# Fitting a nanobody to a Pontibacillus MoaD/ThiS protein

The target is a MoaD/ThiS family protein from Pontibacillus, possibly a single domain of it.

Target sequence: MVKVLLLAQFQEAAGRESVEMEAGGQTVAHVKSTLKENYNVLDLDHAQVTVNDEYKDMDTELSDGDTVAFIPPQS

Starting nanobody (VHH) sequence: QVQLQESGGGLVQPGGSLRLSCAASGSTFSIRMMGWYRQVPGKERELVATIFRSGGTYFADSARGRFTISRGNAKNTVYLQMNNLKPEDTAVYYCWSADYSDRVSFTWGQGTQVTVSS

Predicted complex (target, then binder):
């Protein structure tokens, strides 16, 4: 299981502060797709992402027990 | 369990500065994120700034360039330095923390009023 934290507008869109999903062995991009499809969080194209509190790219591979956070973009 | 105590709010003129403090106590070792939201009555809360355990930071566009966020030496206190304050910054400022060592848990402080008025 991967813990997914939603900040700011992403939290508002999902109606919850976090979700858990089976995403071990998948990428951050997979998590993003799941949030769009299953939790109606659609505005993720420019979000910043952390994995275990470090900024990471969408291609980052995840493991069970990882925490992913989606953060509003910075300009 | 974590407890958060905010301080440093008050009344300030436009262009002035304030420094908010948030002291965390209790089981603080597992806190991974701390930060500040603000709320104008009748509006939804707005994320202002976040600091990660790693030292990385985030700022909302309305705060970028004017506010900074930092940790105290013991890492149990977080500061929000607010410069060049505007009437639009008037709000209750809430410290928050996130712990996700087991179940995800968010903790919120009681809030501190910041009023920017001439």
């Amino acid at each position: 299981m991967v813990k997914v934290l939603l900040l700011a507008q992403f939290q508002e869109a999902a109606g919850r502060e976090s979700v858990e999903m089976e995403a071990g062995g998948q990428t951050v991009a997979h998590v993003k797709s799941t949030l769009k499809e299953n939790y109606n969080v659609l505005d993720l194209d420019h979000a910043q992402v952390t994995v275990n509190d470090e900024y990471k790219d969408m291609d980052t591979e995840l493991s069970d027990g990882d925490t992913v956070a989606f953060i509003p973009p910075q300009s | 369990q974590v407890q958060l105590q905010e301080s440093g709010g008050g009344l300030v003129q436009p262009g002035g500065s304030l420094r908010l403090s948030c002291a965390a106590s209790g089981s603080t070792f597992s806190i991974r994120m701390m930060g500040w939201y603000r709320q104008v009555p009748g509006k939804e809360r707005e994320l202002v700034a976040t600091i990660f355990r790693s030292g990385g930071t985030y700022f909302a566009d309305s705060a970028r360039g004017r506010f900074t966020i930092s940790r105290g030496n013991a890492k149990n206190t977080v500061y929000l330095q607010m410069n060049n304050l505007k009437p639009e910054d008037t709000a209750v400022y809430y410290c928050w923390s996130a712990d996700y060592s087991d179940r995800v848990s968010f903790t919120w402080g009681q809030g501190t009023q910041v009023t920017v008025s001439s």

The target site spans strand residues K3, L5, L7, S18, Q48, T50, T67, A69 and I71, helix residues Q11 and E12, and loop residues A8, E17, D53 to Y55 and P72 to S75. Numbering is sequential along each chain, without an antibody scheme.

Every structure and binding effect here is computed, and none is measured. Each candidate carries substitutions in the nanobody and is compared with the baseline, the best design so far.

## CDR3 and CDR1

Problem: The starting design has no reliable pose, so CDR3 residue Y100 has no known partners. What does Y100->F do to binding?

Solution: It weakens predicted binding, and the baseline stays. The pose remains uncertain, so contacts cannot explain the cost of removing the hydroxyl.

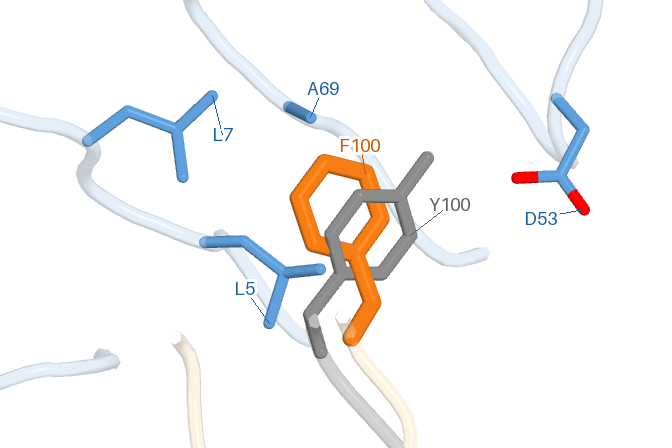
Y100->F near target L5, L7, D53 and A69, with the old binder overlaid on the new pose (old side chain gray, new orange, target residues blue). Dashes in these pictures mark polar contacts in a single prediction; the discussion ignores those that don't recur across predictions.

Problem: R32, in CDR1, likewise has no assignable contacts. Would the R32->G candidate outcompete the baseline?

Solution: Yes, the prediction suggests it would, and it becomes the baseline. A pose emerges in which G32 only grazes target D53. Glycine offers no side chain, so the gain may come from removing an obstructive arginine or freeing the loop.

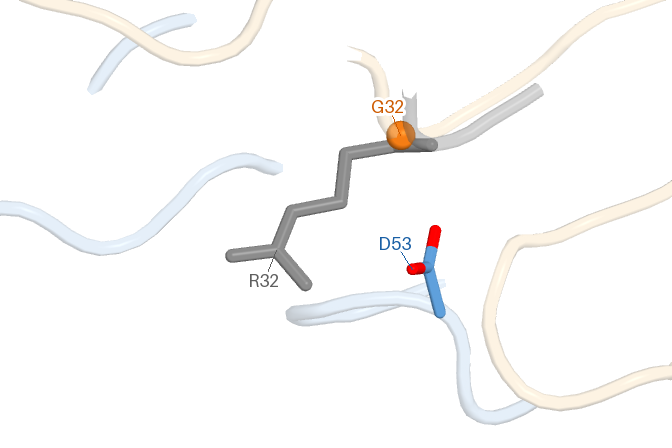
R32->G beside target D53.

## CDR2 and CDR3 on the strands and loops

Problem: S54 in CDR2 hydrogen-bonds to the backbone of target D53, and F106 in CDR3 rests on target L5, L7 and E17. Does S54->V + F106->Y weaken the interaction?

Solution: Yes, the predicted interaction is far weaker, with no dependable pose. Valine lacks serine's hydroxyl, while tyrosine brings one toward the leucines. Either could be responsible.

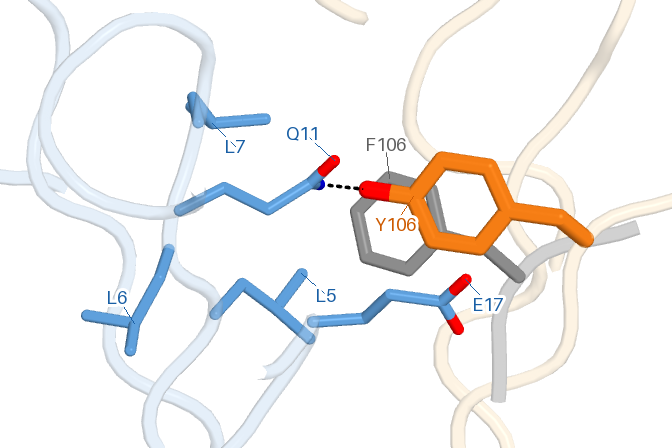
F106->Y near target L5, L7 and E17.

Problem: Y58 in CDR2 lies against target I71, P72 and Q74. Y100 packs against target L5, D53 and T67, and hydrogen-bonds to D53 and, through its backbone, to K3. How does Y58->I + Y100->S fare against the baseline?

Solution: It fares far worse in the model, and the pose becomes uncertain. Losing the rings probably strips away packing, though their effects cannot be separated.

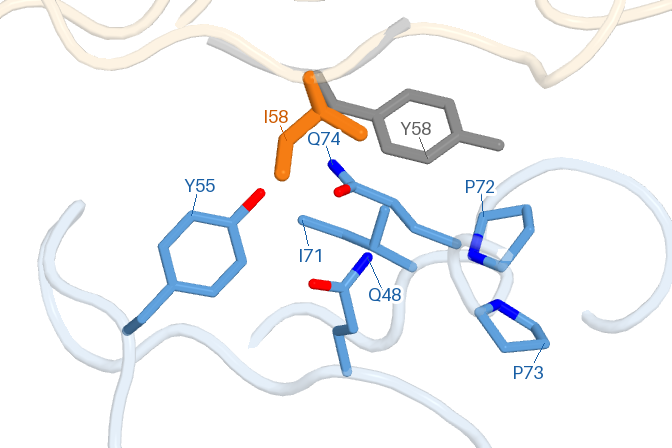
Y58->I, overlaid on the earlier pose, near target I71, P72 and Q74.

Problem: F106 covers target L5, L7 and E17. Does the F106->G candidate bind more tightly or more loosely?

Solution: Much more loosely, by prediction, and without a settled pose. Glycine presumably leaves the target's hydrophobic leucines uncovered.

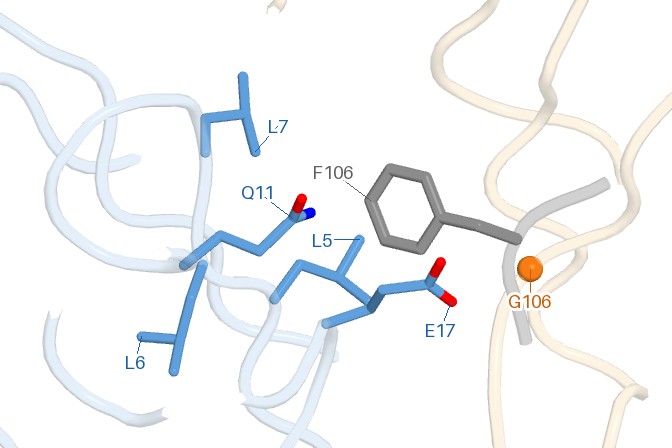
F106->G near target L5, L7 and E17.

Problem: In CDR2, F52 packs against target T50, D53, Y55 and I71, while G56 makes no lasting contact. Does F52->W + G56->N leave binding unchanged?

Solution: No, predicted binding rises greatly, and this becomes the baseline. W52 packs against target T50, D53 and I71. N56 lies against target Y55 and hydrogen-bonds to E54 and the D53 backbone. Binder D61 also gains a hydrogen bond to the target S75 backbone. The larger ring and the new amide may both help, but neither is tested alone.

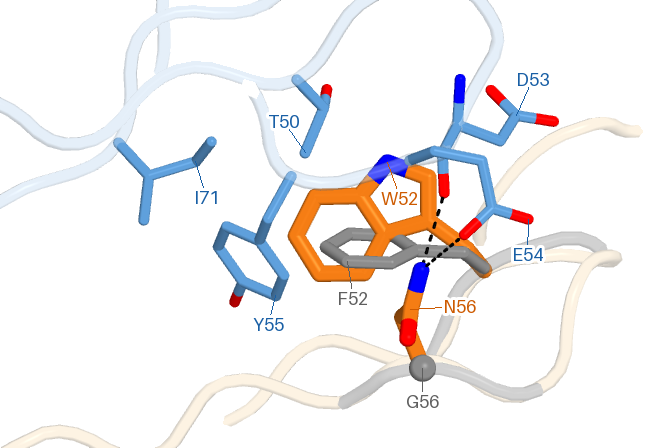
F52->W + G56->N with target T50, D53, E54, Y55 and I71.

Problem: F106 still sits on target L5, L7 and E17. What does F106->K do to binding?

Solution: It sharply weakens predicted binding, leaving no reliable pose. Lysine might pair with target E17, but a flexible, charged chain is probably a poor cover for leucines.

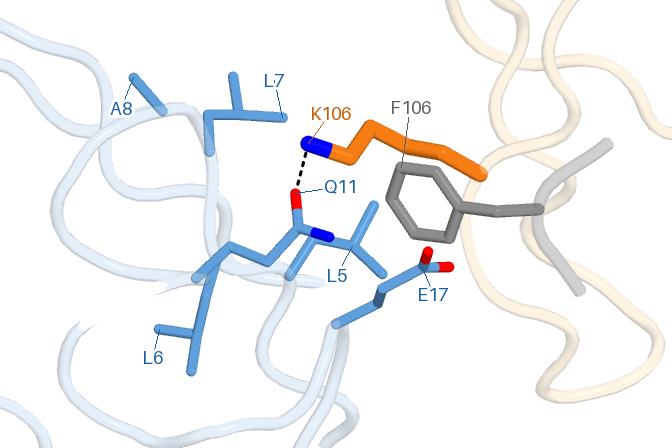
F106->K near target L5, L7 and E17.

Problem: N56 hydrogen-bonds to target E54 and the D53 backbone, and touches Y55. Would N56->L outcompete the baseline?

Solution: No, it is expected to lose heavily. L56 still touches target Y55, but the hydrogen bonds vanish, as does the one from binder T57's backbone to Y55. Leucine is close to asparagine in size, so the polar amide seems to be what matters.

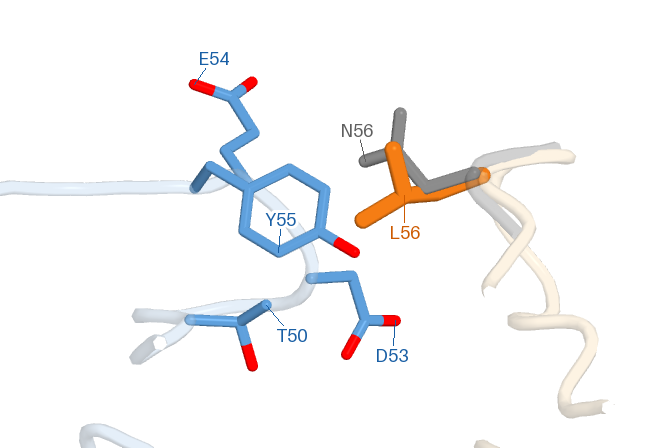
N56->L near target D53, E54 and Y55.

Problem: The F106 ring meets target L5, L7 and E17. Does F106->M weaken the interaction?

Solution: Yes, considerably, in the model. M106 reaches target L5 and E17 but misses L7, and binder Y100 loses its packing on L5. Hydrophobicity alone appears insufficient without the broad ring.

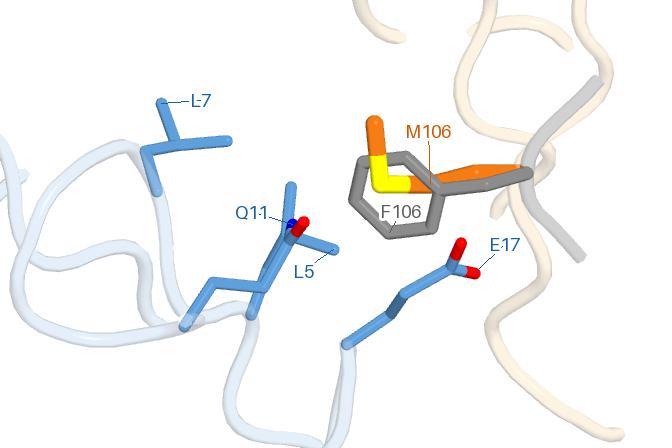
F106->M near target L5, L7 and E17.

## CDR2 and the target's tail

Problem: In CDR2, binder T50 brushes target L7, and the F59 backbone hydrogen-bonds to target Q74. How does T50->S + F59->W compare with the baseline?

Solution: It is predicted to fare much worse, with no trustworthy pose. The contacts do not explain this, although either substitution might disturb the shape of CDR2.

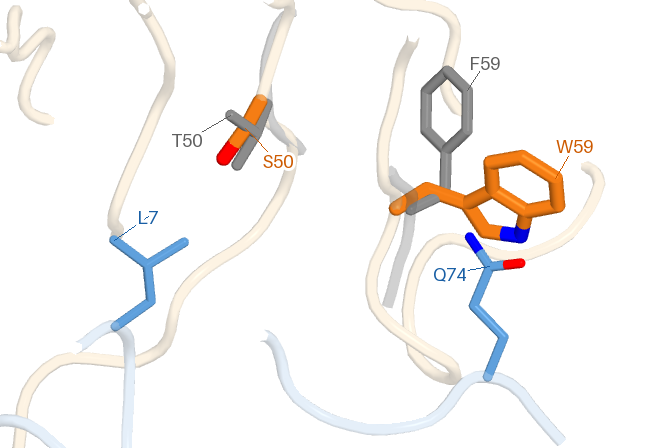
T50->S + F59->W with target L7 and Q74.

Problem: Y58 rests on target I71, P72 and Q74. Does Y58->R bind more tightly or more loosely?

Solution: Far more loosely, according to the prediction. R58 keeps target I71 and hydrogen-bonds to Q48 and the P72 backbone, while binder D61 gains packing on Q74. However, binder S54 and N56 lose their hydrogen bonds to the target D53–E54 loop. The tyrosine ring may help hold CDR2 in place.

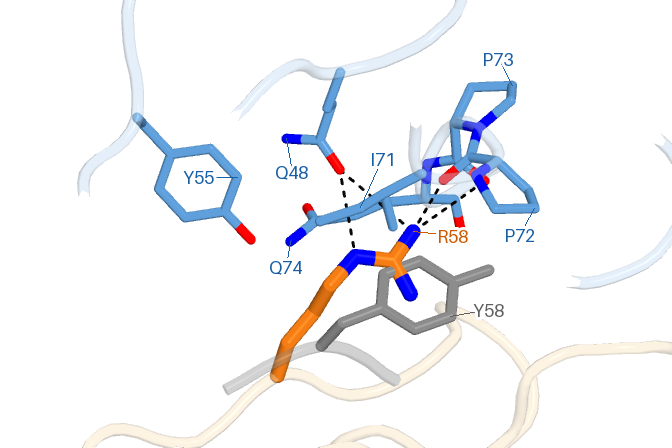
Y58->R near target Q48, I71, P72 and Q74.

Problem: N56 bonds to target D53 and E54 and lies against Y55. Does N56->R leave binding unchanged?

Solution: No, computed binding drops steeply and the pose is unresolved. A positive charge looks suited to this acidic loop, but arginine is probably too long. Together with the leucine result, this suggests a need for a short polar side chain.

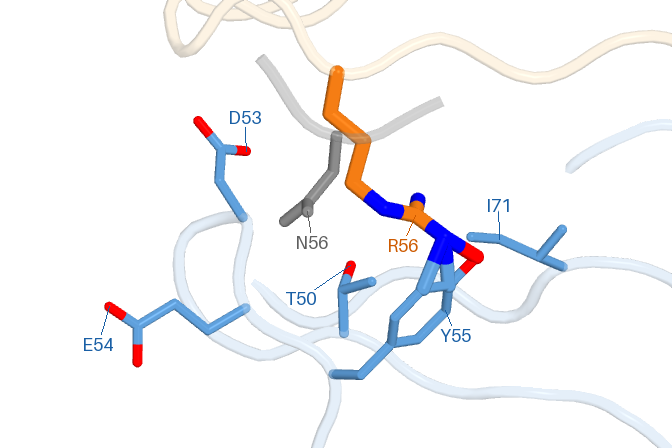
N56->R near target D53, E54 and Y55.

## The interface and its margins

Problem: S105, in CDR3, has no steady contact with the target. What does S105->T do to binding?

Solution: It strengthens predicted binding and joins the baseline. T105 has no steady contact either, but binder E44 no longer sits close to the like-charged target E12. The branched threonine may steady the loop and ease that repulsion indirectly, though the contacts leave this unsettled.

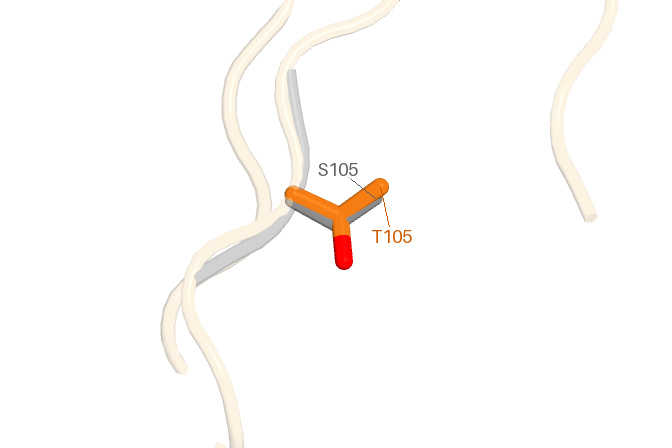
S105->T, with no target residue near enough to draw.

Problem: Y58 packs against target I71, P72 and Q74. Would Y58->L outcompete the baseline?

Solution: No, the model has it losing by a wide margin. L58 keeps target I71 and Q74 but misses P72. Binder M33 and L47 lose target L5 and L7 respectively, S54 loses its bond to target D53, and binder E44 again approaches target E12. As with arginine, losing the ring seems to unsettle distant contacts.

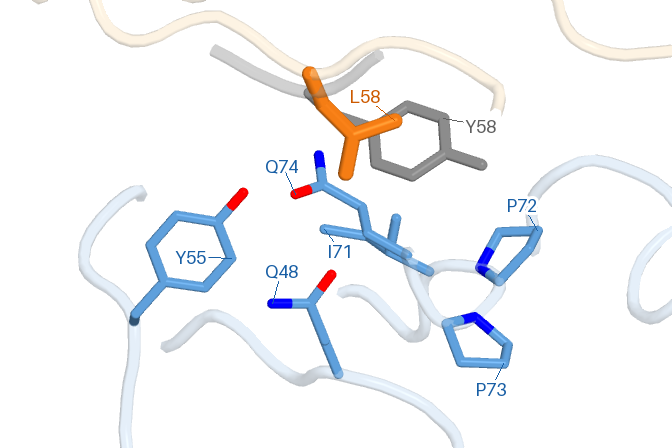
Y58->L near target I71, P72 and Q74.

Problem: D102, in CDR3, hydrogen-bonds through its backbone to target K3. Does D102->I weaken the interaction?

Solution: No, the predicted interaction is essentially unaffected, and the baseline keeps D102. I102 only skims target K3 and E20, so neither the acidic side chain nor that bond appears essential.

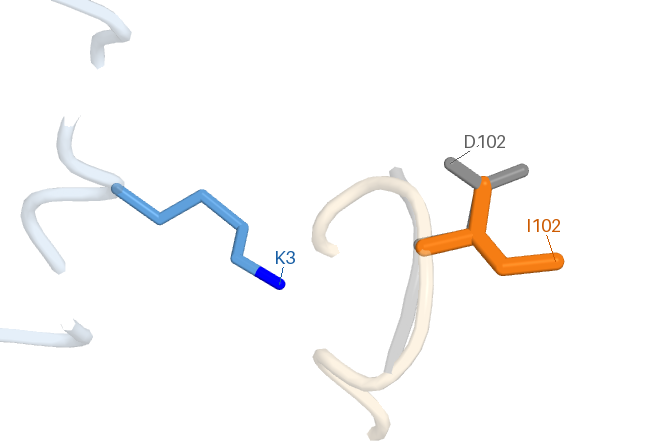
D102->I beside target K3.

## The aromatic contacts of CDR2 and CDR3

Problem: S54 bonds to the target D53 backbone, and F106 covers target L5, L7 and E17. How does S54->Y + F106->N fare against the baseline?

Solution: Far worse in the prediction, with no credible pose. Tyrosine may crowd the target loop, and asparagine is small and polar for a leucine patch. Their shares of the loss are unknown.

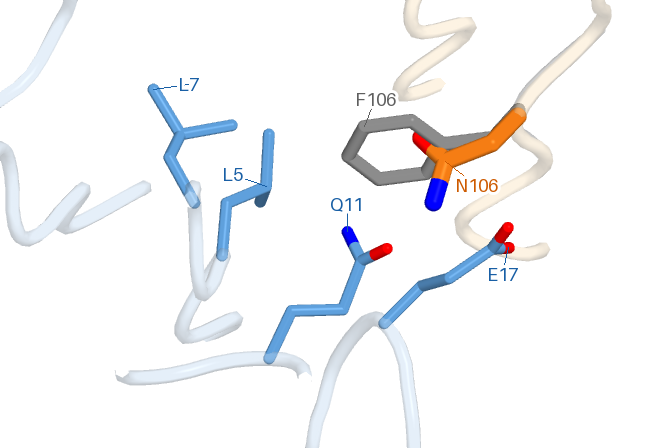
F106->N, overlaid on the earlier pose, near target L5, L7 and E17.

Problem: With T105 now beside it, F106 still contacts target L5, L7 and E17. Does F106->M on this baseline bind more tightly or more loosely?

Solution: Predicted binding is again much looser. M106 misses target L7, binder Y100 loses target L5, and binder E44 nears target E12. Backbone hydrogen bonds form from binder S101 to target K3 and from binder V104 to target S18, while D102 loses its own. These shifts apparently cannot replace the ring.

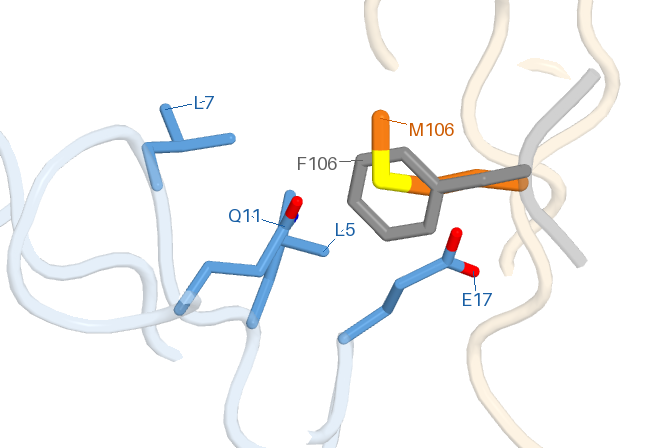
F106->M near target L5, L7 and E17.

Problem: W52 packs against target T50, D53 and I71, and the F59 backbone bonds to target Q74. Does W52->N + F59->R leave binding unchanged?

Solution: No, modelled binding falls sharply, and no clear pose remains. Losing tryptophan's broad surface is a plausible cause, but R59 may contribute.

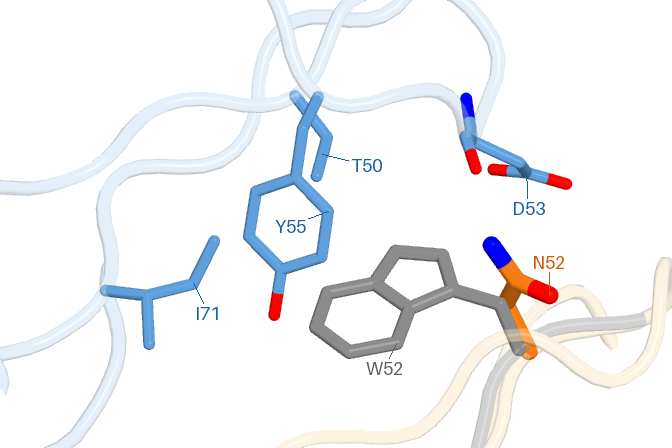
W52->N, overlaid on the earlier pose, near target T50, D53 and I71.

Problem: Y100 packs against target L5, D53 and T67, hydrogen-bonds to D53, and bonds through its backbone to K3. What does Y100->V do to binding?

Solution: It greatly weakens predicted binding. V100 keeps target K3, L5 and T67 but not D53. Binder W52 and S101 gain hydrogen bonds to target T50 and K3, while binder L47, D61 and D102 lose contacts with target L7, S75 and K3, respectively. Tyrosine's reach and hydroxyl probably both matter, which also fits the phenylalanine result.

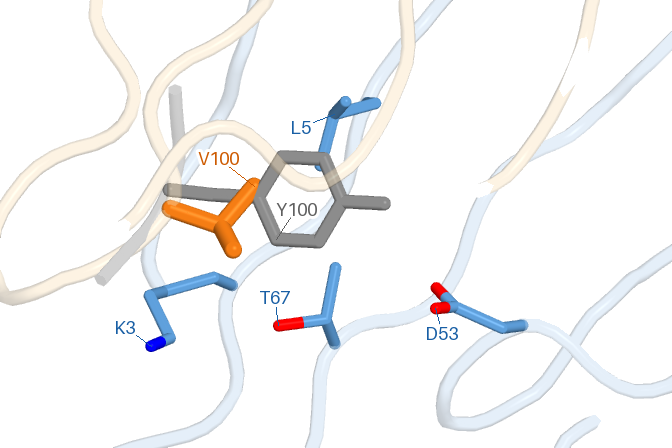
Y100->V near target K3, L5, D53 and T67.

## What this target wants

The best design carries R32->G + F52->W + G56->N + S105->T. It is predicted to bind far better than the start, with moderate confidence in the interface.

Final sequence: QVQLQESGGGLVQPGGSLRLSCAASGSTFSIGMMGWYRQVPGKERELVATIWRSGNTYFADSARGRFTISRGNAKNTVYLQMNNLKPEDTAVYYCWSADYSDRVTFTWGQGTQVTVSS

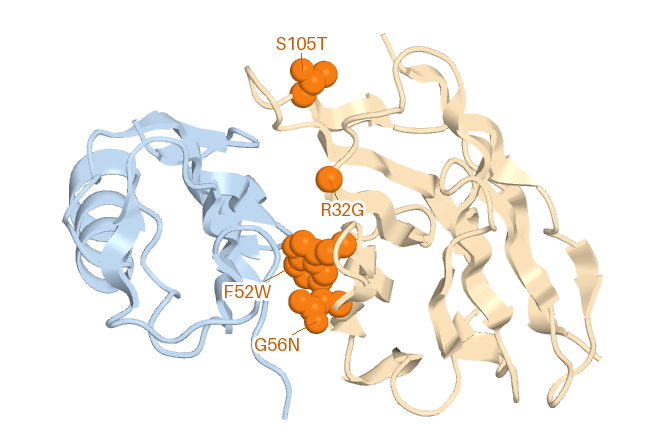
The final complex, with the target pale blue, the binder pale orange and the substituted side chains as orange spheres.

The predictions favor aromatic rings over the target's hydrophobic patches: binder F106 on L5 and L7, Y58 on I71 and P72, and Y100 reaching from L5 to D53. Binder W52 also covers target I71, though its benefit is seen only together with N56. At the target's D53–Y55 loop, they favor short hydrogen-bonding side chains, namely binder N56 and, less certainly, S54.

Away from the main contacts, glycine is favored at binder position 32 and threonine at 105, while 102 tolerates isoleucine. The framework supplies further modelled contacts, untested by substitution: binder Y37 with target A8, R45 in a salt bridge with E12, L47 with L7, A8 and P72, D61 with S75, and W108 with E17.

The predictions argue against nonaromatic side chains at binder positions 58, 100 and 106, against removing the Y100 hydroxyl, and against leucine or arginine at 56, even where a nearby acidic residue makes a positive charge look attractive.